The surface of 7,8-dihydroneopterin aldolase covered by this nanobody is formed from a helix, neighbouring strands and the loops beside them. It is largely polar, with charged side chains and exposed backbone interspersed with small hydrophobic patches.

The target sequence is: MTDKIIIQGLKTQCVIGDYEWERKRPQAVILNLELECDCKPAGLKDALEAGMVDYSQVTEKVLGFIETSSFHLIEALAEQVAHLCLNNFDIQGIRLRLSKPAALRATETVSVEIYRRKQ

The starting nanobody sequence is: QVQLVESGGGLVQPGGSLRLSCAASGFTVRDHLMYWVRQAPGKGPEWLSHMSRYDGNTKYTDSVKGRFTISRDNAKNTLYLQMNSLKPDDTAVYYCVAPDSEDPYLYYWGQGTQVTVSS

Numbering runs sequentially along each chain and follows no antibody scheme. All structures and changes in binding described here are predictions, not measurements.

Initially, the binder's CDR2 lies along the target helix bearing E60, L63, E67 and T68, while CDR3 meets the strand residues K11, Q13, A28 and P101. CDR1 and framework residue W47 cover target Q13, R25 and P26 between them. Each variant is compared with the baseline, the best design up to that point, and mutated positions always belong to the binder.

The first variant changes Y to N at position 107 in CDR3, and predicted affinity rises. The tyrosine only grazes target Q13 and P26, whereas the smaller asparagine hydrogen bonds to Q13. Binder Y35 also gains a bond to Q13, and E102 a backbone bond to target K11, although binder K59 loses its bond to target S70. Amides pair well with one another, which may explain the benefit. N107 enters the baseline.

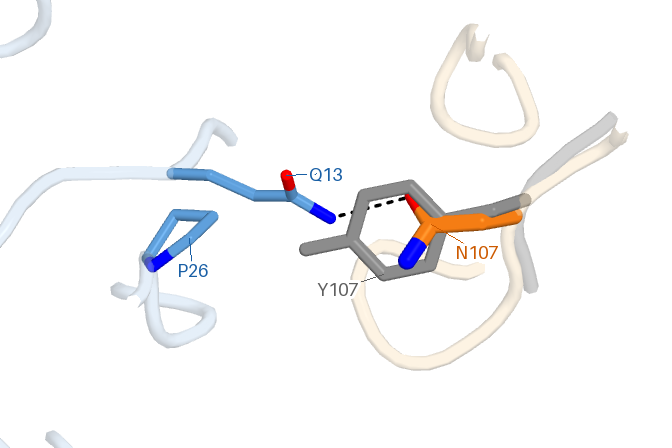
Y to N at position 107 beside target Q13 and P26, with the old side chain gray, the new one orange and target residues blue. The close-ups each come from a single predicted structure, whose polar contacts are dashed; only those that persist from model to model count as bonds in the text.

Changing L to H at position 33 in CDR1 gives a large predicted loss. The leucine rests against target Q13 and E67, bridging strand and helix. With histidine, the complex cannot be modelled reliably, so any explanation is tentative, but a polar ring may fit this space poorly.

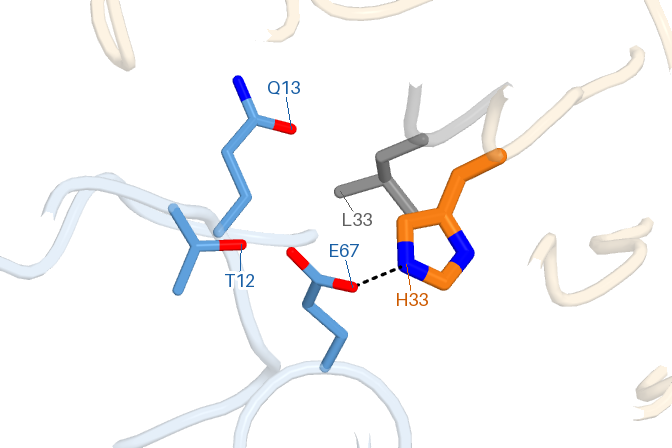
L to H at position 33, with target T12, Q13 and E67.

With P to T at position 104 in CDR3, computed binding goes down. Threonine preserves the proline's contacts with target K11 and A28 and its backbone hydrogen bond to Q13, and even adds a bond to the backbone of T12. The contacts therefore do not explain the loss; proline's restraint of the loop may matter.

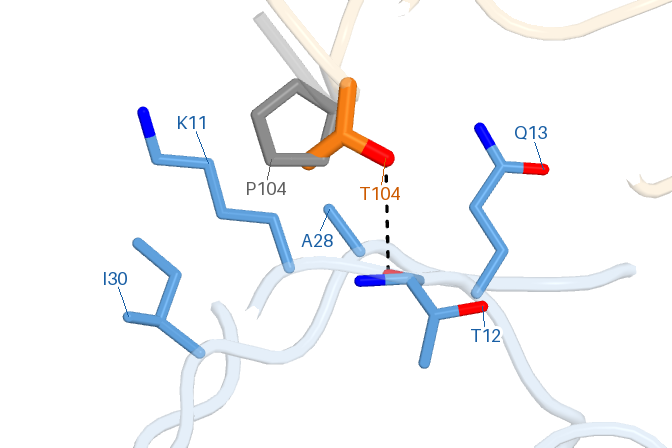
P to T at position 104, with target K11, T12, Q13, A28 and I30.

Predicted affinity falls when L is changed to P at position 33. Proline still touches target E67 but no longer reaches Q13. This suggests that hydrophobic character alone is insufficient, and that the side chain must be long enough to span both residues.

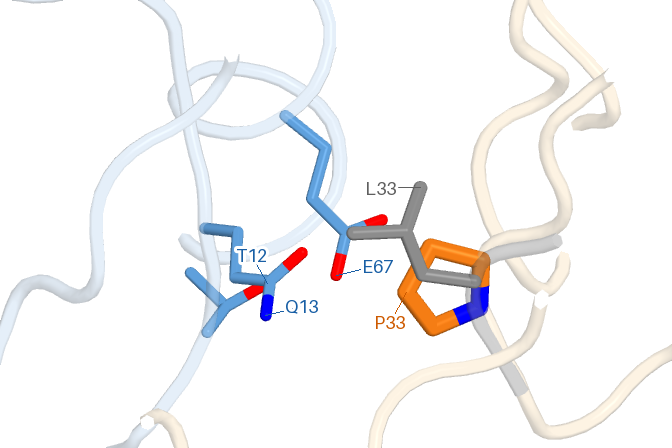
L to P at position 33, near target T12, Q13 and E67.

The next variant combines R to L at position 53, L to N at position 106 and N to L at position 107, for a large predicted loss. In CDR2, the arginine forms a salt bridge with target E67, hydrogen bonds to T12 and the K11 backbone, and lies against L63. Leucine retains only the backbone bond to E67. In CDR3, position 106 loses its faint contact with target Q13, and position 107 its hydrogen bond there. Removal of the arginine is a plausible cause, but the mutations are not separated.

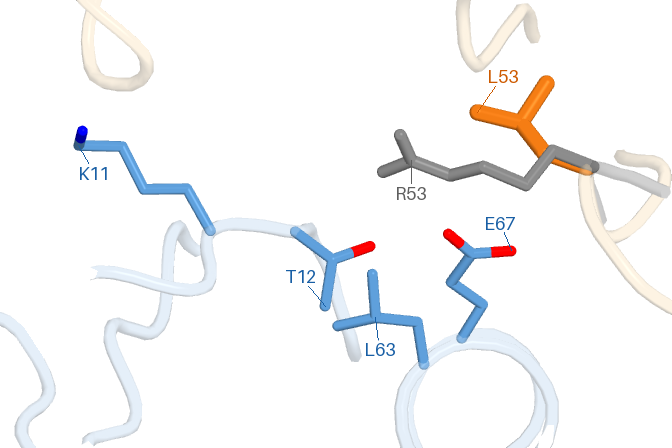
R to L at position 53, with target K11, T12, L63 and E67.

Pairing D to V at position 55 with P to A at position 99 yields a predicted gain. The CDR2 aspartate hardly meets target G64, while valine sits against E60, and removing a negative charge near that glutamate may relieve repulsion. Nearby, binder Y54 gains contact with target L63, and N57 bonds to the G64 backbone. In CDR3, alanine gives up most of the proline's contact with target Q13. Neither mutation can be credited alone, and both are carried forward.

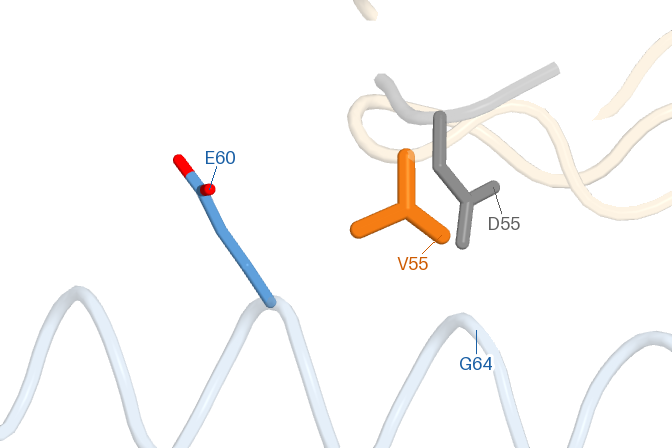
D to V at position 55, beside target E60 and G64.

Computed binding goes down sharply with N to T at position 57 and Y to E at position 105. Threonine keeps the contact with target T68 but lacks the asparagine's bond to the G64 backbone. Glutamate still meets target A28 but loses P101, a nonpolar partner better suited to an aromatic ring than to a charge. Either change could contribute.

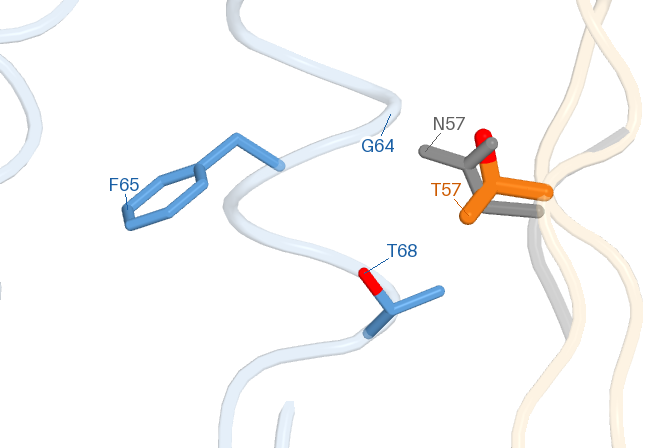
N to T at position 57, with target G64, F65 and T68.

A variant carrying K to Q at position 59 and E to Q at position 102 leaves predicted affinity about the same. Glutamine 59 remains against target T68 and exchanges the lysine's hydrogen bond to S70 for one to the T68 backbone. Position 102 only brushes target K11 in either form. Neither charge seems essential, although opposing effects could cancel, and the baseline is retained.

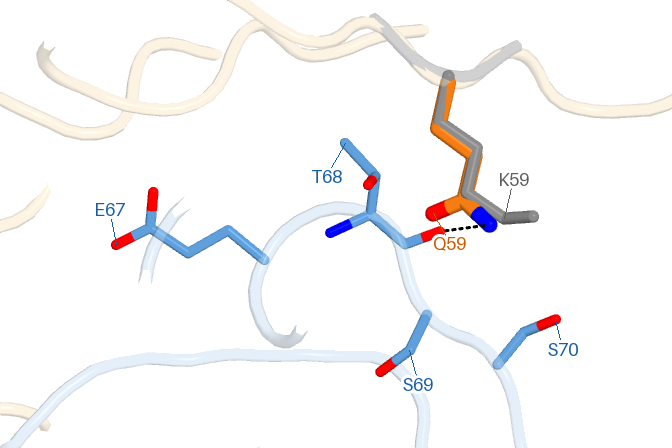
K to Q at position 59, with target E67, T68, S69 and S70.

Introducing L to N at position 33 together with A to Y at position 99 produces a large predicted loss. Asparagine hydrogen bonds to target T12, Q13 and E67, and tyrosine contacts Q13 and P26 where alanine scarcely reaches the surface. However, binder Y35 loses its bond to Q13, and R53 loses both its contact with target L63 and its backbone bond to E67. The new interactions may come at the cost of disturbing established ones.

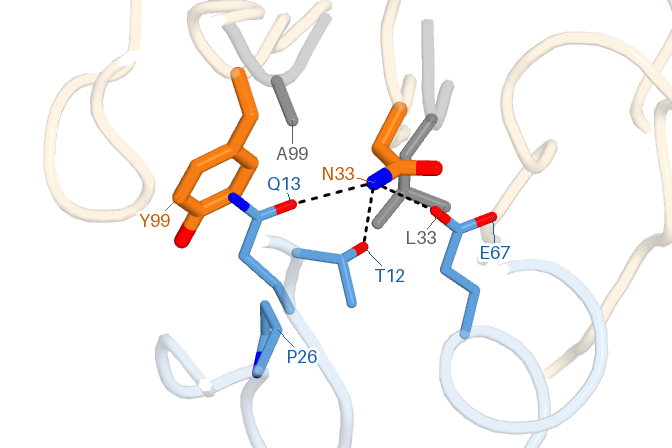
L to N at position 33 and A to Y at position 99, with target T12, Q13, P26 and E67.

For Y to W at position 54, computed binding is essentially unchanged. Both rings lie against target E60 and L63, so this part of the helix appears to accept either aromatic residue, with no evident reward for size. The baseline keeps tyrosine.

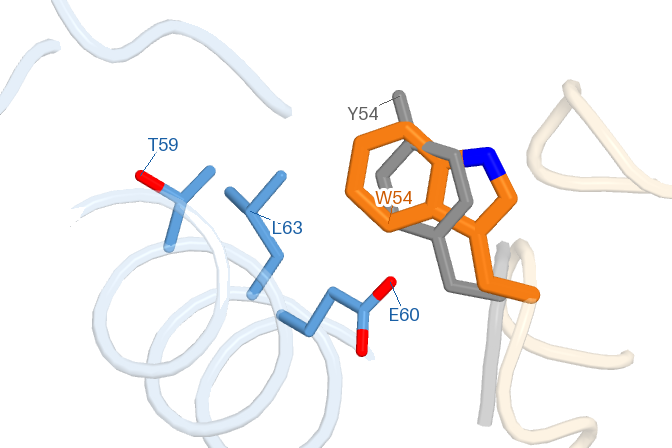
Y to W at position 54, beside target T59, E60 and L63.

The combination of Y to V at position 35 and K to H at position 59 lowers predicted affinity. The CDR1 tyrosine bonds to target Q13 and covers P26, whereas the short valine makes no persistent contact. Histidine stays against target T68 but lacks the bond to S70. Since glutamine also lacks that bond with no apparent penalty, the missing ring at position 35 is the likelier cause.

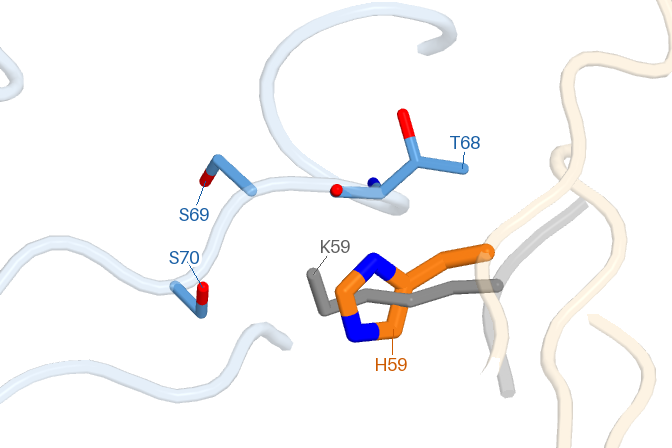
K to H at position 59, with target T68, S69 and S70.

A large predicted loss follows L to S at position 33 with N to Y at position 57. Serine hydrogen bonds to target E67 but abandons Q13. Tyrosine lies over target G64 and F65, giving up the asparagine's bond to the G64 backbone and its contact with T68. Binder R53 also loses its hold on target L63 and its backbone bonds with K11 and E67, suggesting that the disturbance spreads through CDR2.

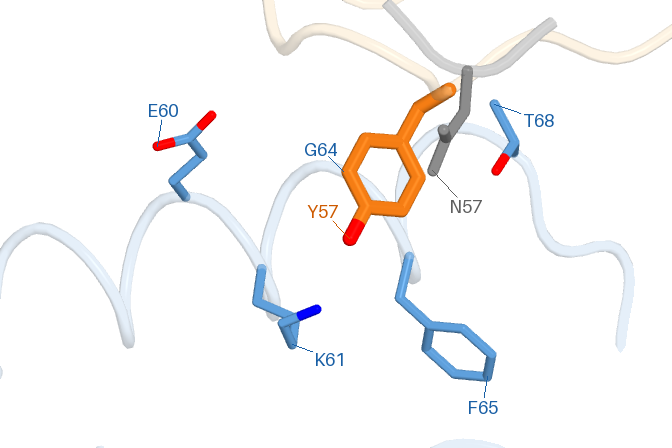
N to Y at position 57, with target E60, K61, G64, F65 and T68.

With Y to H at position 35 and R to N at position 53, predicted affinity falls steeply. Histidine preserves the bond to target Q13 but not the contact with P26. Asparagine, short and uncharged, only skims target E67 and replaces none of the arginine's network. Binder Y54 and N57 also lose their interactions with target L63 and G64, respectively. The share due to each mutation is unresolved.

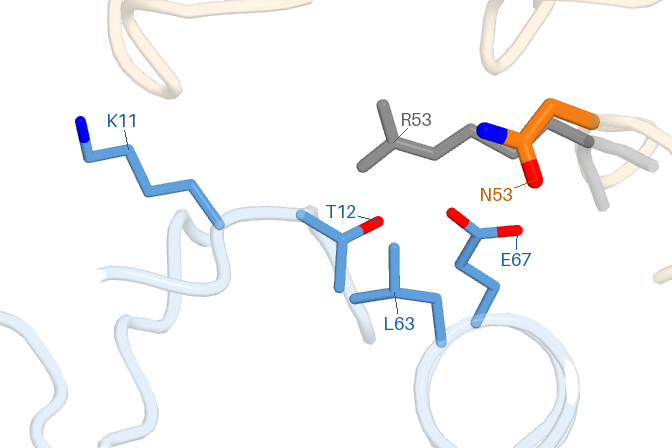
R to N at position 53, with target K11, T12, L63 and E67.

Mutating S to N at position 52 and P to W at position 104 sends computed binding far down. Position 52 touches target E67 either way. Tryptophan keeps the backbone bond to target Q13 and lies along K11, T12 and Q13, but leaves A28. Binder R53 and Y54 both lose contacts with the helix, so added bulk at either site may shift the nanobody.

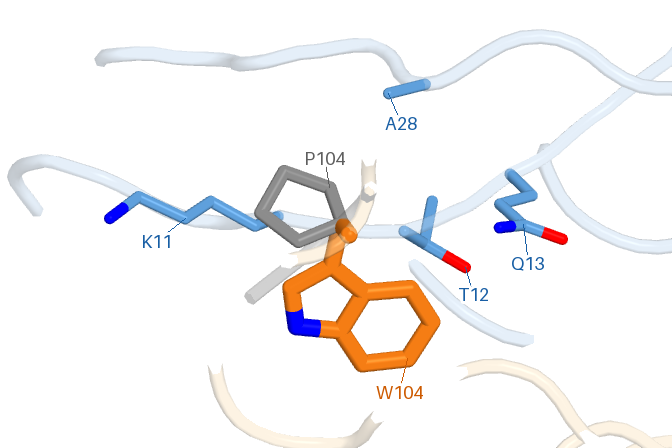
P to W at position 104, with target K11, T12, Q13 and A28.

Another variant brings together Y to F at position 35, H to R at position 50 and Y to W at position 54, and gives a predicted gain. Phenylalanine keeps the contact with target P26 while giving up the bond to Q13. In CDR2, the histidine bonds only to the backbone of target E67. The longer arginine retains that bond, adds bonds to S70 and the S69 backbone, and rests against V15 and T68. Tryptophan again covers target E60 and L63. Its earlier neutrality and the new contacts point to arginine as the main contributor, though that mutation is not isolated. All three join the baseline.

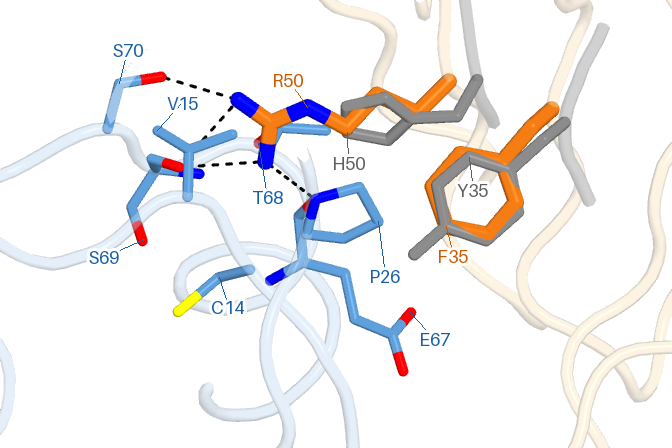
H to R at position 50 and Y to F at position 35, with target V15, P26, E67, T68, S69 and S70.

On its own, R to N at position 53 causes a large predicted loss. No trustworthy binding geometry emerges, so the asparagine's contacts are unknown. The result supports the inference that arginine's length and charge are needed to link target K11 and T12 with L63 and E67.

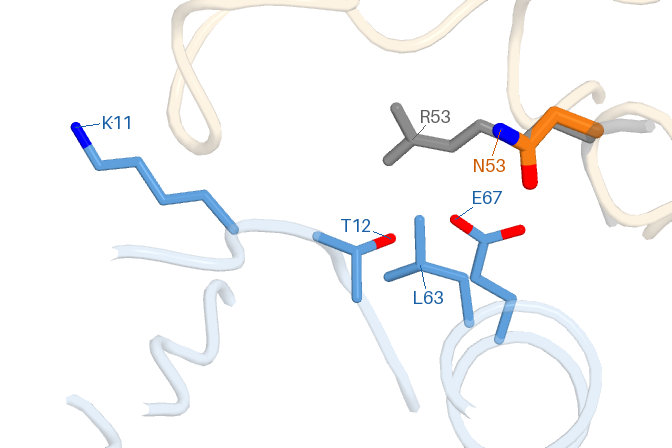
R to N at position 53, with the variant laid onto the earlier design's pose beside target K11, T12, L63 and E67.

Changing P to G at position 104 reduces computed binding. The backbone bond to target Q13 survives, but the ring's contacts with K11, T12 and A28 disappear. Together with the threonine and tryptophan variants, this suggests that proline contributes both a compact fit and a stiff backbone.

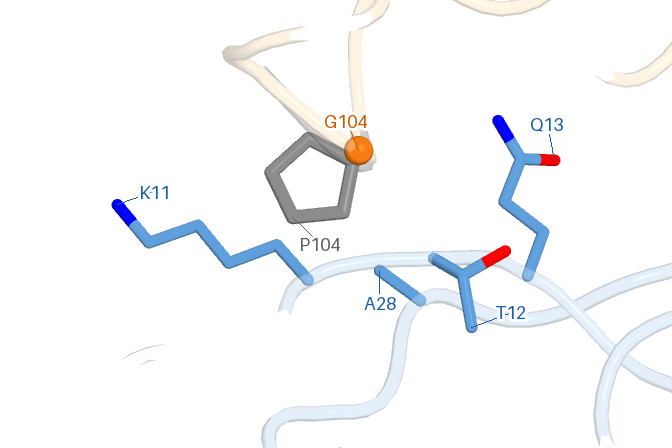
P to G at position 104, near target K11, T12, Q13 and A28.

The best design overall carries F35, R50, W54, V55, A99 and N107. Its interface is modelled with confidence, and its predicted binding is far better than that of the starting nanobody.

Its sequence is: QVQLVESGGGLVQPGGSLRLSCAASGFTVRDHLMFWVRQAPGKGPEWLSRMSRWVGNTKYTDSVKGRFTISRDNAKNTLYLQMNSLKPDDTAVYYCVAADSEDPYLNYWGQGTQVTVSS

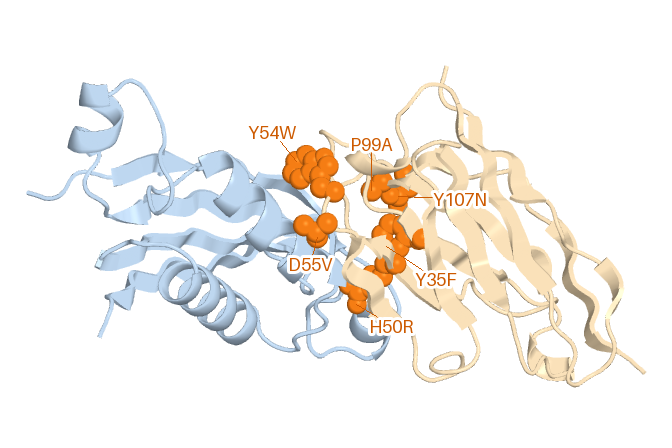
The final complex, with the target pale blue, the binder pale orange and side chains that differ from the start as orange spheres.

The predictions favor a binder that ties the target's helix to its neighbouring strand. The clearest requirements are arginine at position 53, pairing with target E67 and reaching K11 and T12; leucine at position 33, spanning Q13 and E67; and proline at position 104, seated against K11, T12 and A28. Asparagine at position 107 supplies a favorable partner for target Q13.

Evidence from combined mutations further favors arginine at position 50 for the loop around target S69 and S70, valine rather than aspartate at position 55 beside E60, and asparagine at position 57 for the G64 backbone. Aromatic rings suit position 35 over target P26, position 54 over L63 and position 105 over P101, while position 59 appears to accept lysine or glutamine. The changes to avoid are shortening or neutralizing position 53, making position 33 polar or smaller, and replacing proline 104. In these models, extra hydrogen bonds do not ensure a gain when they come at the expense of close fit or loop rigidity.